# Nanobody mutations against a PTS EIIA type-4 domain-containing protein

The target is a PTS EIIA type-4 domain-containing protein from Enterococcaceae.

Target sequence: MYKIIVTSHGPLAEAMKESLKFFFSDVDVMTVSIDERGLVAFQAEMDRVFQQIGKEDVLIFTDLLYGTPFNESAKRVADLDQFFEIIAGVSMPLLVEAVNYQRQQKNLAEITSNLLEIGKPSSFKEKIMENVNTEDE

Starting nanobody (numbered sequentially along the chain): EVQLVESGGGLVQPGGSLRLSCAASGYTFSILHTGWYRQAPGKGREFVAAINRGGSTQYADSVKGRFTISRDNSKNTVYLQMNSLRAEDTAVYYCAATVYIGGLLFYWGQGTQVTVSS

Predicted structure:
Amino acid sequence: MYKIIVTSHGPLAEAMKESLKFFFSDVDVMTVSIDERGLVAFQAEMDRVFQQIGKEDVLIFTDLLYGTPFNESAKRVADLDQFFEIIAGVSMPLLVEAVNYQRQQKNLAEITSNLLEIGKPSSFKEKIMENVNTEDE
Amino acid sequence: EVQLVESGGGLVQPGGSLRLSCAASGYTFSILHTGWYRQAPGKGREFVAAINRGGSTQYADSVKGRFTISRDNSKNTVYLQMNSLRAEDTAVYYCAATVYIGGLLFYWGQGTQVTVSS
């Protein structure tokens, strides 16, 4: 029950949306990128995308914390009456799971901590050590 | 800039009820969402319920139908009415708020213990 926006410097957001098509036949994700066209063009596209959200809850992924995509999103969600979340540091595992939950019509506040866990980078060494500790009993 | 203080926790028998309160002070007009989270021993914090600026509510599936979040703006207080309590509801309950003060910020309260035991 939420819309997804991915916003980034350069083409990252669109590339991630294209990669989602490997996993899903329908992808309901909006993208906004700041590029050489500059801040004013980016702000105009953000306004257009936020108008498309209507009254639905919104999950926003940014490439970086406190970059232009994050700050312009924060300004706009502050005027919303519905629920929102902003997660900085988007990754493919994070985005795939967010689309999965969207298709299940999950509520936004319920899924955030699961997303943050799934989105964490994994080390091969950590997985080996976890298995050893579990099997010592 | 925003402070949150929980109250109303305690010991209760299974099937009983408690009402938690979260009193906010400071720049309370900047609050966008207020919610409740809980943490059982040895587990991470999990979402329980939230109320947004427009008055819409969300609940974790495990508490739907038993818990109700509400707000009294005249007291800057958010409540969690917990009914039909079960042993698995035992946790420290935390109030949390999302605010906009020149940017997005998130505040936690100190927590209040709820224990459901015979």

All structures and changes in binding below come from computation rather than measurement.

## Step 1: I51V + Q58R

Compared with the parent, here the starting nanobody, I51V + Q58R shows essentially no change in predicted affinity. Both mutations are in CDR2, where residue 51 only grazes the target's Phe83 as either Ile or Val.

Gln58 hydrogen-bonds to the target's Asp57 and Ala109 backbone while resting against Phe83 and Asn107. Arg keeps the last two contacts and makes a salt bridge with Asp57, but loses the backbone bond. Elsewhere, the binder's Ala60 gains contact with target Glu110, and its Asn52 loses target Gln82. These trades may simply cancel, and the parent stays.

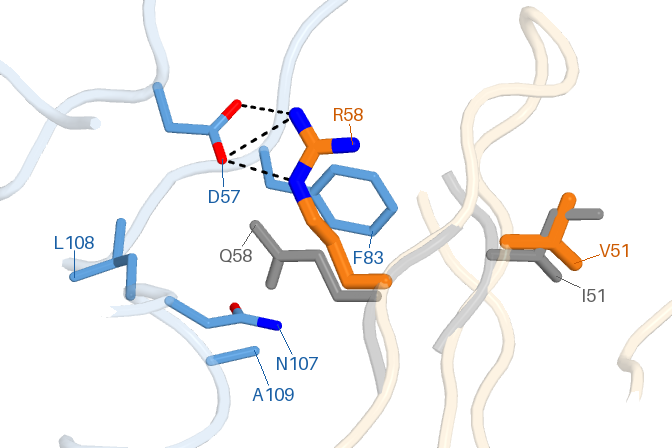
Q58R and I51V near the target's Asp57, Phe83, Asn107 and Ala109, with old side chains in gray, new ones in orange and target residues in blue. In every panel, a dashed line is a polar contact in that particular model; the text counts only contacts that most of the models share.

## Step 2: Y59F

For Y59F, the predicted verdict is an equivalent binder. This CDR2 residue hydrogen-bonds to the target's Asn107 through its own backbone, which Phe does just as Tyr did. The missing hydroxyl has no visible job at the interface, consistent with its removal mattering little. Tyr59 is retained.

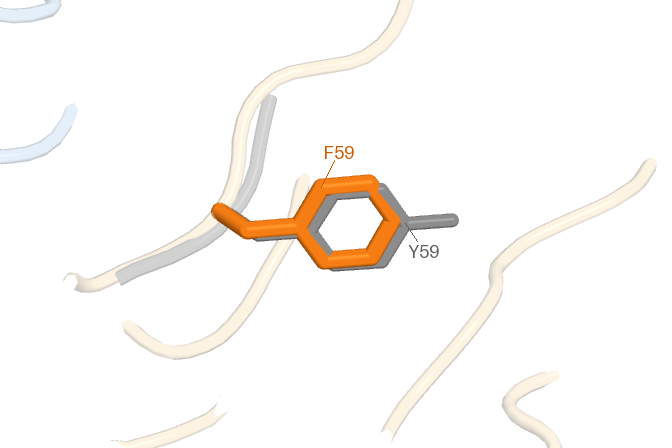
Y59F, with no target residue close enough to be drawn.

## Step 3: G54F

In the modelled complex, G54F binds less favorably than the parent. Gly54 in CDR2 makes only glancing contact with the target's Asp81. Phe lies against that residue, while the binder's Asn52 loses contact with target Gln82.

A carboxylate is a poor partner for a hydrophobic ring, and replacing glycine also restricts the shapes a loop can take. Either could outweigh the added contact. The mutation is dropped.

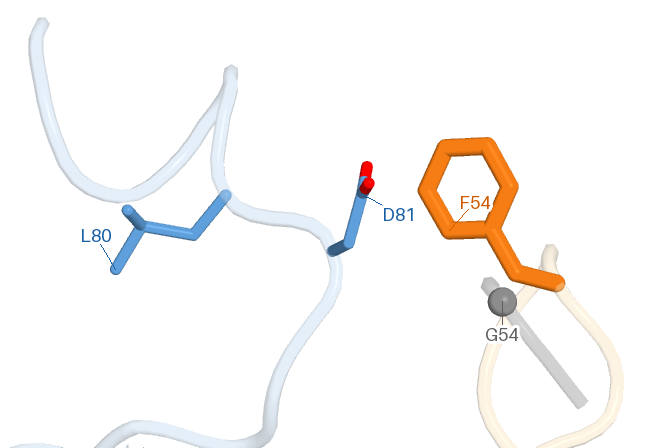
G54F beside the target's Leu80 and Asp81.

## Step 4: L104H

With L104H introduced, predicted affinity falls sharply. Leu104 in CDR3 sits against a hydrophobic patch formed by the target's Ala74, Val77, Phe84 and Ile86. The His variant cannot be placed reliably on the target, so there are no new contacts to interpret. Plausibly, a flat, polar imidazole is a poor substitute for a branched hydrocarbon on this surface. Leu stays.

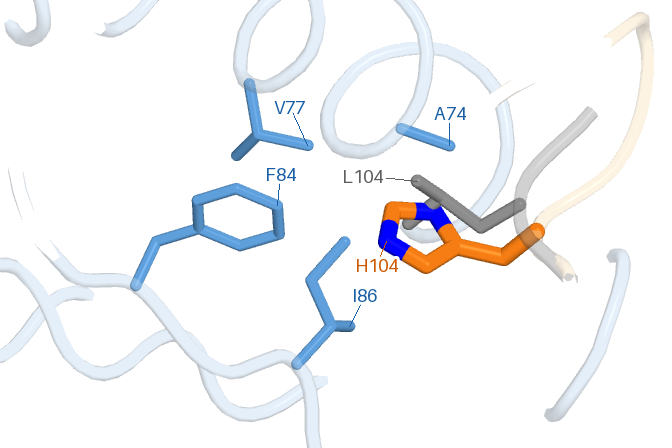
L104H with the target's Ala74, Val77, Phe84 and Ile86.

## Step 5: L104Y

Relative to the parent, L104Y shows a large loss of predicted affinity. Again the model finds no trustworthy binding arrangement once Leu is taken off the target's hydrophobic patch. Tyr offers more nonpolar surface than His, but both are rigid rings carrying polar groups. Together they suggest that the patch favors the size and aliphatic shape of Leu, which is kept.

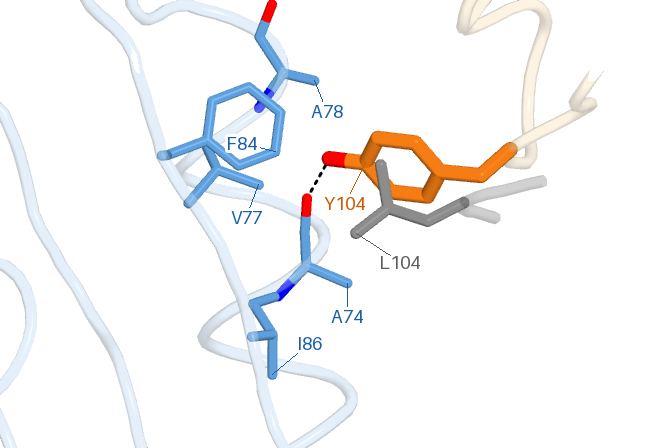
L104Y with the target's Ala74, Val77, Ala78, Phe84 and Ile86.

## Step 6: H33Y + L105Y

The computed verdict on H33Y + L105Y is an impaired binder. His33 in CDR1 lies against the target's Phe83 and Phe84. Tyr preserves both contacts and adds a hydrogen bond to the Phe84 backbone. Residue 105, in CDR3, has no consistent contact with the target before or after.

The contacts look better on paper and do not explain the loss. The larger ring might strain the fit, but this pair alone cannot tell us which mutation is responsible. Neither is carried forward from this step.

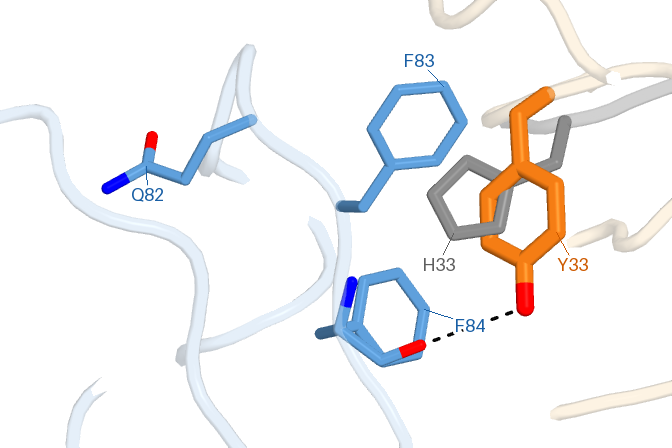
H33Y beside the target's Gln82, Phe83 and Phe84.

## Step 7: H33Q + L105Y

In complex with the target, H33Q + L105Y is predicted to bind more favorably than the parent. Gln33 keeps the contacts His had with the target's Phe83 and Phe84 and adds a hydrogen bond to the Phe84 backbone. Tyr105 again makes no lasting target contact. The binder's Arg53 also picks up a hydrogen bond to the backbone of target Asp79.

This variant differs from that of step 6 only at position 33, so Gln is preferred to Tyr there. A slender, flexible amide may reach the backbone without the crowding a ring would cause. What L105Y contributes on its own is unknown, and both mutations go into the new parent.

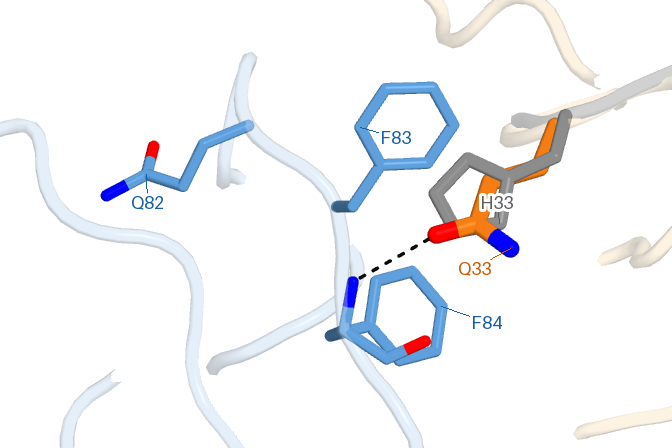
H33Q beside the target's Gln82, Phe83 and Phe84.

## Step 8: Q58G

Introducing Q58G raises the predicted affinity. Removing this CDR2 side chain gives up its hydrogen bonds to the target's Asp57 and Ala109, leaving only faint contact with Phe83, Asn107, Ala109 and Glu110.

The surrounding contacts reorganize. The binder's Asn52 and Arg53 now lie against target Asp81, and its Thr57 backbone bonds to target Asn107. Three hydrogen bonds go: binder Arg53 to target Asp79, binder Tyr59 to target Asn107, and binder Asp61 to target Glu110. My inference is that glycine lets CDR2 settle into a better position, worth more than the bonds surrendered. This variant becomes the parent.

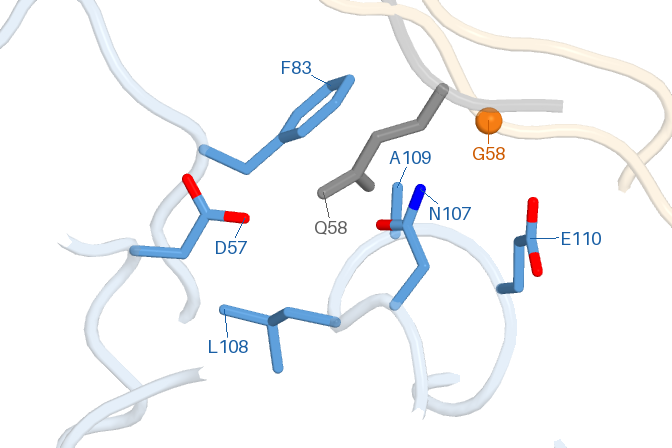
Q58G near the target's Asp57, Phe83, Asn107, Ala109 and Glu110.

## Step 9: Q33F

Against the parent, Q33F shows a steep drop in computed affinity. Phe cannot make the side-chain hydrogen bond that Gln33 makes to the target's Phe84 backbone. It also leaves Phe83, lying instead against Ala74, Val77, Ala78 and Phe84, and the whole binder shifts.

The binder's Leu32, Phe47 and Ala50 lose their contacts with target Phe84, Ala109 and Phe83, respectively. In exchange, its Asn52 meets target Phe84 and its Leu104 reaches target Tyr66 and Phe70. As with Tyr, a six-membered ring seems hard to accommodate at position 33, despite the aromatic neighbors. Gln33 stays.

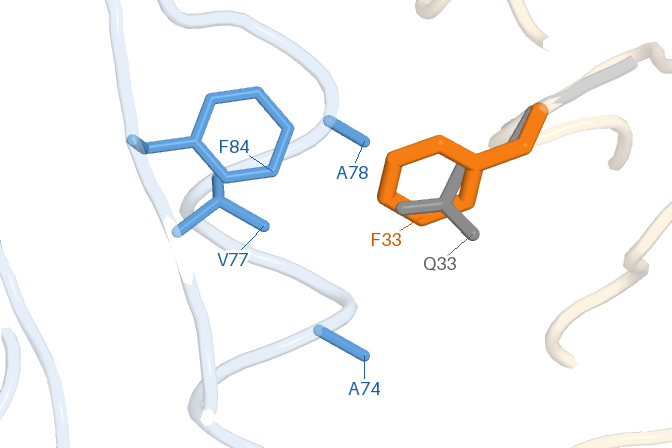
Q33F with the target's Ala74, Val77, Ala78 and Phe84, the old binder overlaid on the new pose.

## Step 10: R53Y

R53Y is predicted to give a severely impaired binder. In the parent, Arg53 of CDR2 hydrogen-bonds to the backbone of the target's Ala78 and Leu80, lies along Asp81 and forms a salt bridge with it. Tyr retains only a slight touch on Asp81.

Backbone carbonyls near the end of a helix, next to an acidic side chain, make a natural site for a positive guanidinium group with several hydrogen-bond donors. A neutral phenol probably cannot serve them all. Arg53 is kept.

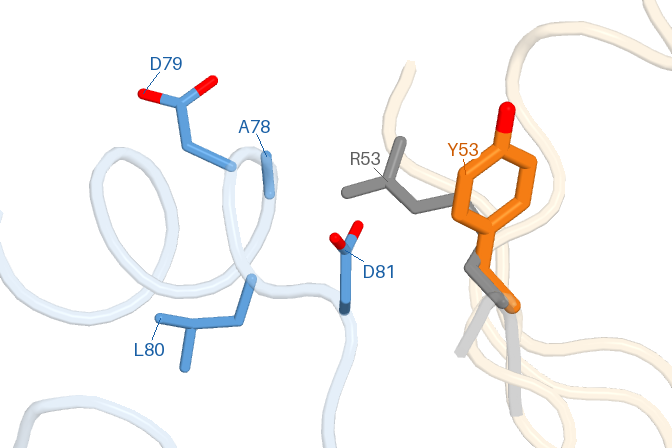
R53Y with the target's Ala78, Asp79, Leu80 and Asp81.

## Step 11: G54A + T98L

Modelled with the target, G54A + T98L binds far less favorably than the parent. By now, Gly54 makes a backbone-to-backbone hydrogen bond with the target's Asp81, while Thr98 in CDR3 rests on target Phe84. The double mutant yields no dependable model of the complex.

Ala might distort the CDR2 turn, or Leu might crowd Phe84, but the two effects cannot be separated. Both mutations are discarded.

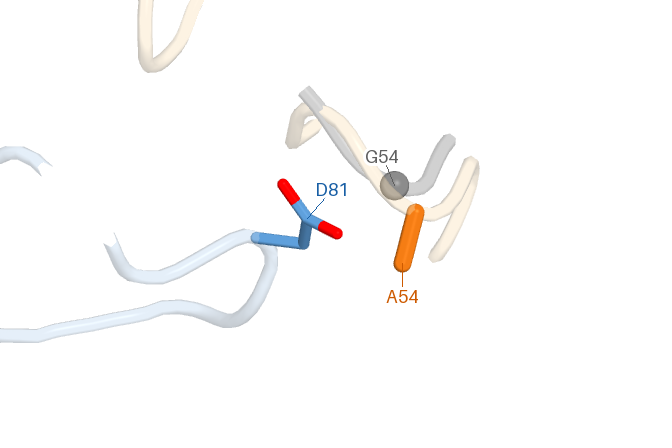
G54A beside the target's Asp81.

## Step 12: G58D

With G58D in place, predicted affinity drops steeply. Where Gly58 barely reached the target, Asp contacts its Phe83 and Asn107 and brings a negative charge close to its Asp57. The binder's Leu104 gains contact with target Ile86, but the gains of step 8 disappear: Asn52 and Arg53 stop lying against target Asp81, and Thr57 loses its bond to target Asn107.

Restoring a side chain probably displaces CDR2, with charge repulsion adding to the cost. That reading also fits step 1, where Arg offered a complementary charge but still took up space. Gly58 remains.

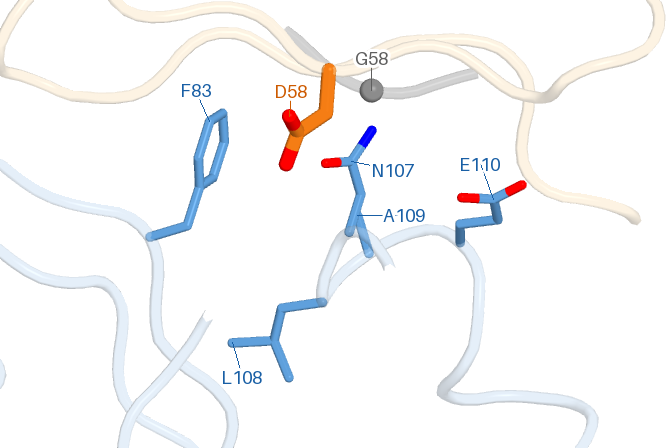
G58D near the target's Phe83, Asn107, Ala109 and Glu110.

## Step 13: A50G + G54E

Compared with the parent, A50G + G54E shows a major loss of predicted affinity. Taking the methyl group off Ala50 in CDR2 leaves it scarcely touching the target's Phe83. Glu54 keeps the backbone hydrogen bond with target Asp81, but places its acidic side chain against that acidic residue. The binder's Thr57 also loses its bond to target Asn107.

Lost hydrophobic contact and an unfavorable charge are both plausible causes, and neither is isolated. The parent is unchanged.

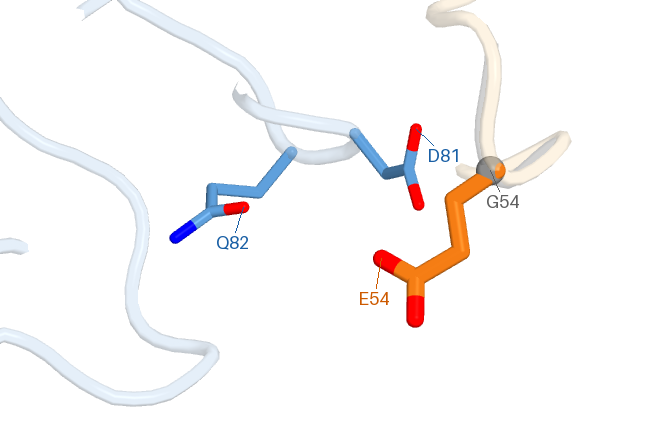
G54E beside the target's Asp81 and Gln82.

## Step 14: I51V + N52R

For I51V + N52R, the predicted verdict is a much weaker binder. Ile51 only skims the target's Phe83, whereas its CDR2 neighbor Asn52 hydrogen-bonds to the target's Asp81 backbone and nestles against Asp81, Gln82 and Phe83. The variant has no convincing bound pose.

I51V was part of a neutral pair in step 1, so I suspect Arg is too long for this close-fitting spot, though that remains an inference. Neither mutation is kept.

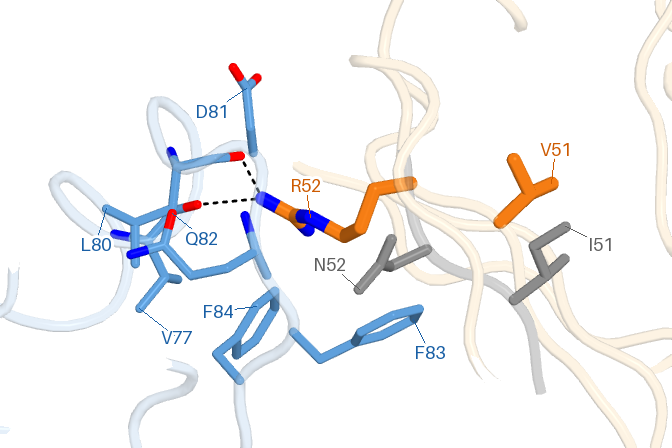
N52R and I51V near the target's Asp81, Gln82, Phe83 and Phe84.

## Step 15: N52A

The N52A variant is computed to bind more favorably than the parent. Ala gives up both the hydrogen bond and the side-chain contact that Asn made with the target's Asp81, but still touches Gln82 and Phe83. The binder's Ser56 now reaches target Phe83 too.

A methyl group may let the loop close around Phe83 while avoiding the cost of stripping water from an amide. A preference for a small residue would also fit step 14. N52A joins the parent.

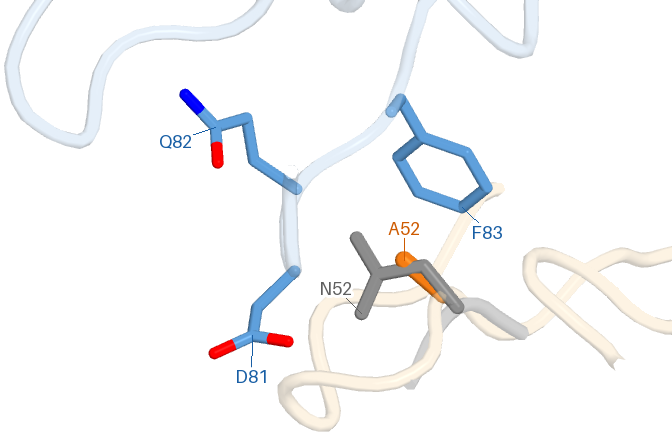
N52A with the target's Asp81, Gln82 and Phe83.

## Step 16: Y100W

With Y100W introduced, predicted affinity holds about steady. Tyr100 in CDR3 lies along the target's helix at Ala74, Lys75 and Ala78, and Trp contacts the same three residues. There appears to be room for the larger ring but nothing more for it to reach. Tyr100 stays.

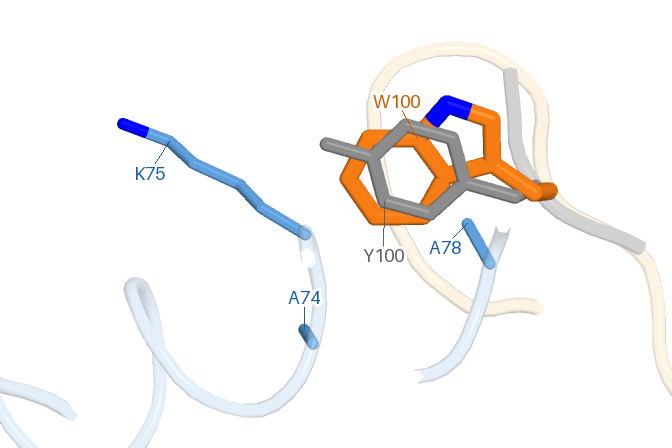
Y100W against the target's Ala74, Lys75 and Ala78.

## Step 17: Y100F

Next to the parent, Y100F shows no appreciable change in predicted affinity. Phe covers the target's Ala74, Lys75 and Ala78 just as Tyr does. This suggests that the hydroxyl is dispensable and that the ring does the work, resting on the alanine methyls and presumably the hydrocarbon part of the lysine. The parent is retained.

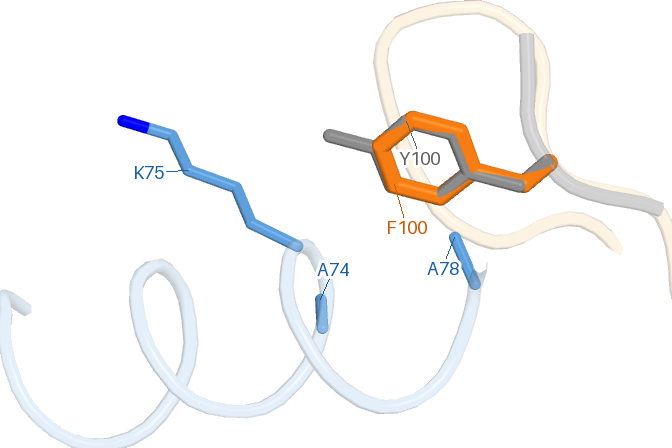
Y100F against the target's Ala74, Lys75 and Ala78.

## The best design and what the target favors

The best design comes from step 15 and carries H33Q + N52A + Q58G + L105Y. It is predicted to bind far better than the starting nanobody, and its interface is modelled with confidence.

Final sequence: EVQLVESGGGLVQPGGSLRLSCAASGYTFSILQTGWYRQAPGKGREFVAAIARGGSTGYADSVKGRFTISRDNSKNTVYLQMNSLRAEDTAVYYCAATVYIGGLYFYWGQGTQVTVSS

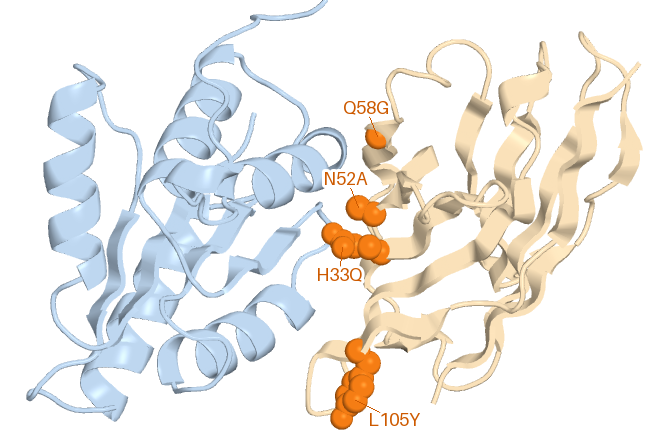
The final complex, with the target in pale blue, the binder in pale orange and side chains that differ from the start as orange spheres.

The predictions favor a binder that encloses the target's Phe83 and Phe84. The binder's Ala50, Ala52 and Ser56 meet Phe83 with small side chains, its Leu32, Thr98 and Leu104 cover Phe84, and its Gln33 touches both while bonding to the Phe84 backbone. Leu104 also reaches the target's helix at Ala74 and Val77. Along that helix, binder position 100 accepts Tyr, Phe or Trp about equally.

Around the target's Asp81, the models favor Arg at binder position 53 for its salt bridge and backbone hydrogen bonds. Gly is the safest choice at 54, since every variant replacing it fares worse, although only Phe is tested alone. Gly is also preferred at 58, apparently letting the binder's Thr57 backbone reach target Asn107. At that edge of the final interface, the binder's Phe47 contacts target Ala109, and target Glu110 takes a backbone bond from binder Tyr59 and a salt bridge from binder Lys64.

The predictions argue against Phe or Tyr at binder position 33, His or Tyr at 104, Tyr at 53, Asp at 58 and probably bulk at 52. In CDR2, they favor keeping Arg53 and leaving the residues around it small, even at the price of a few hydrogen bonds.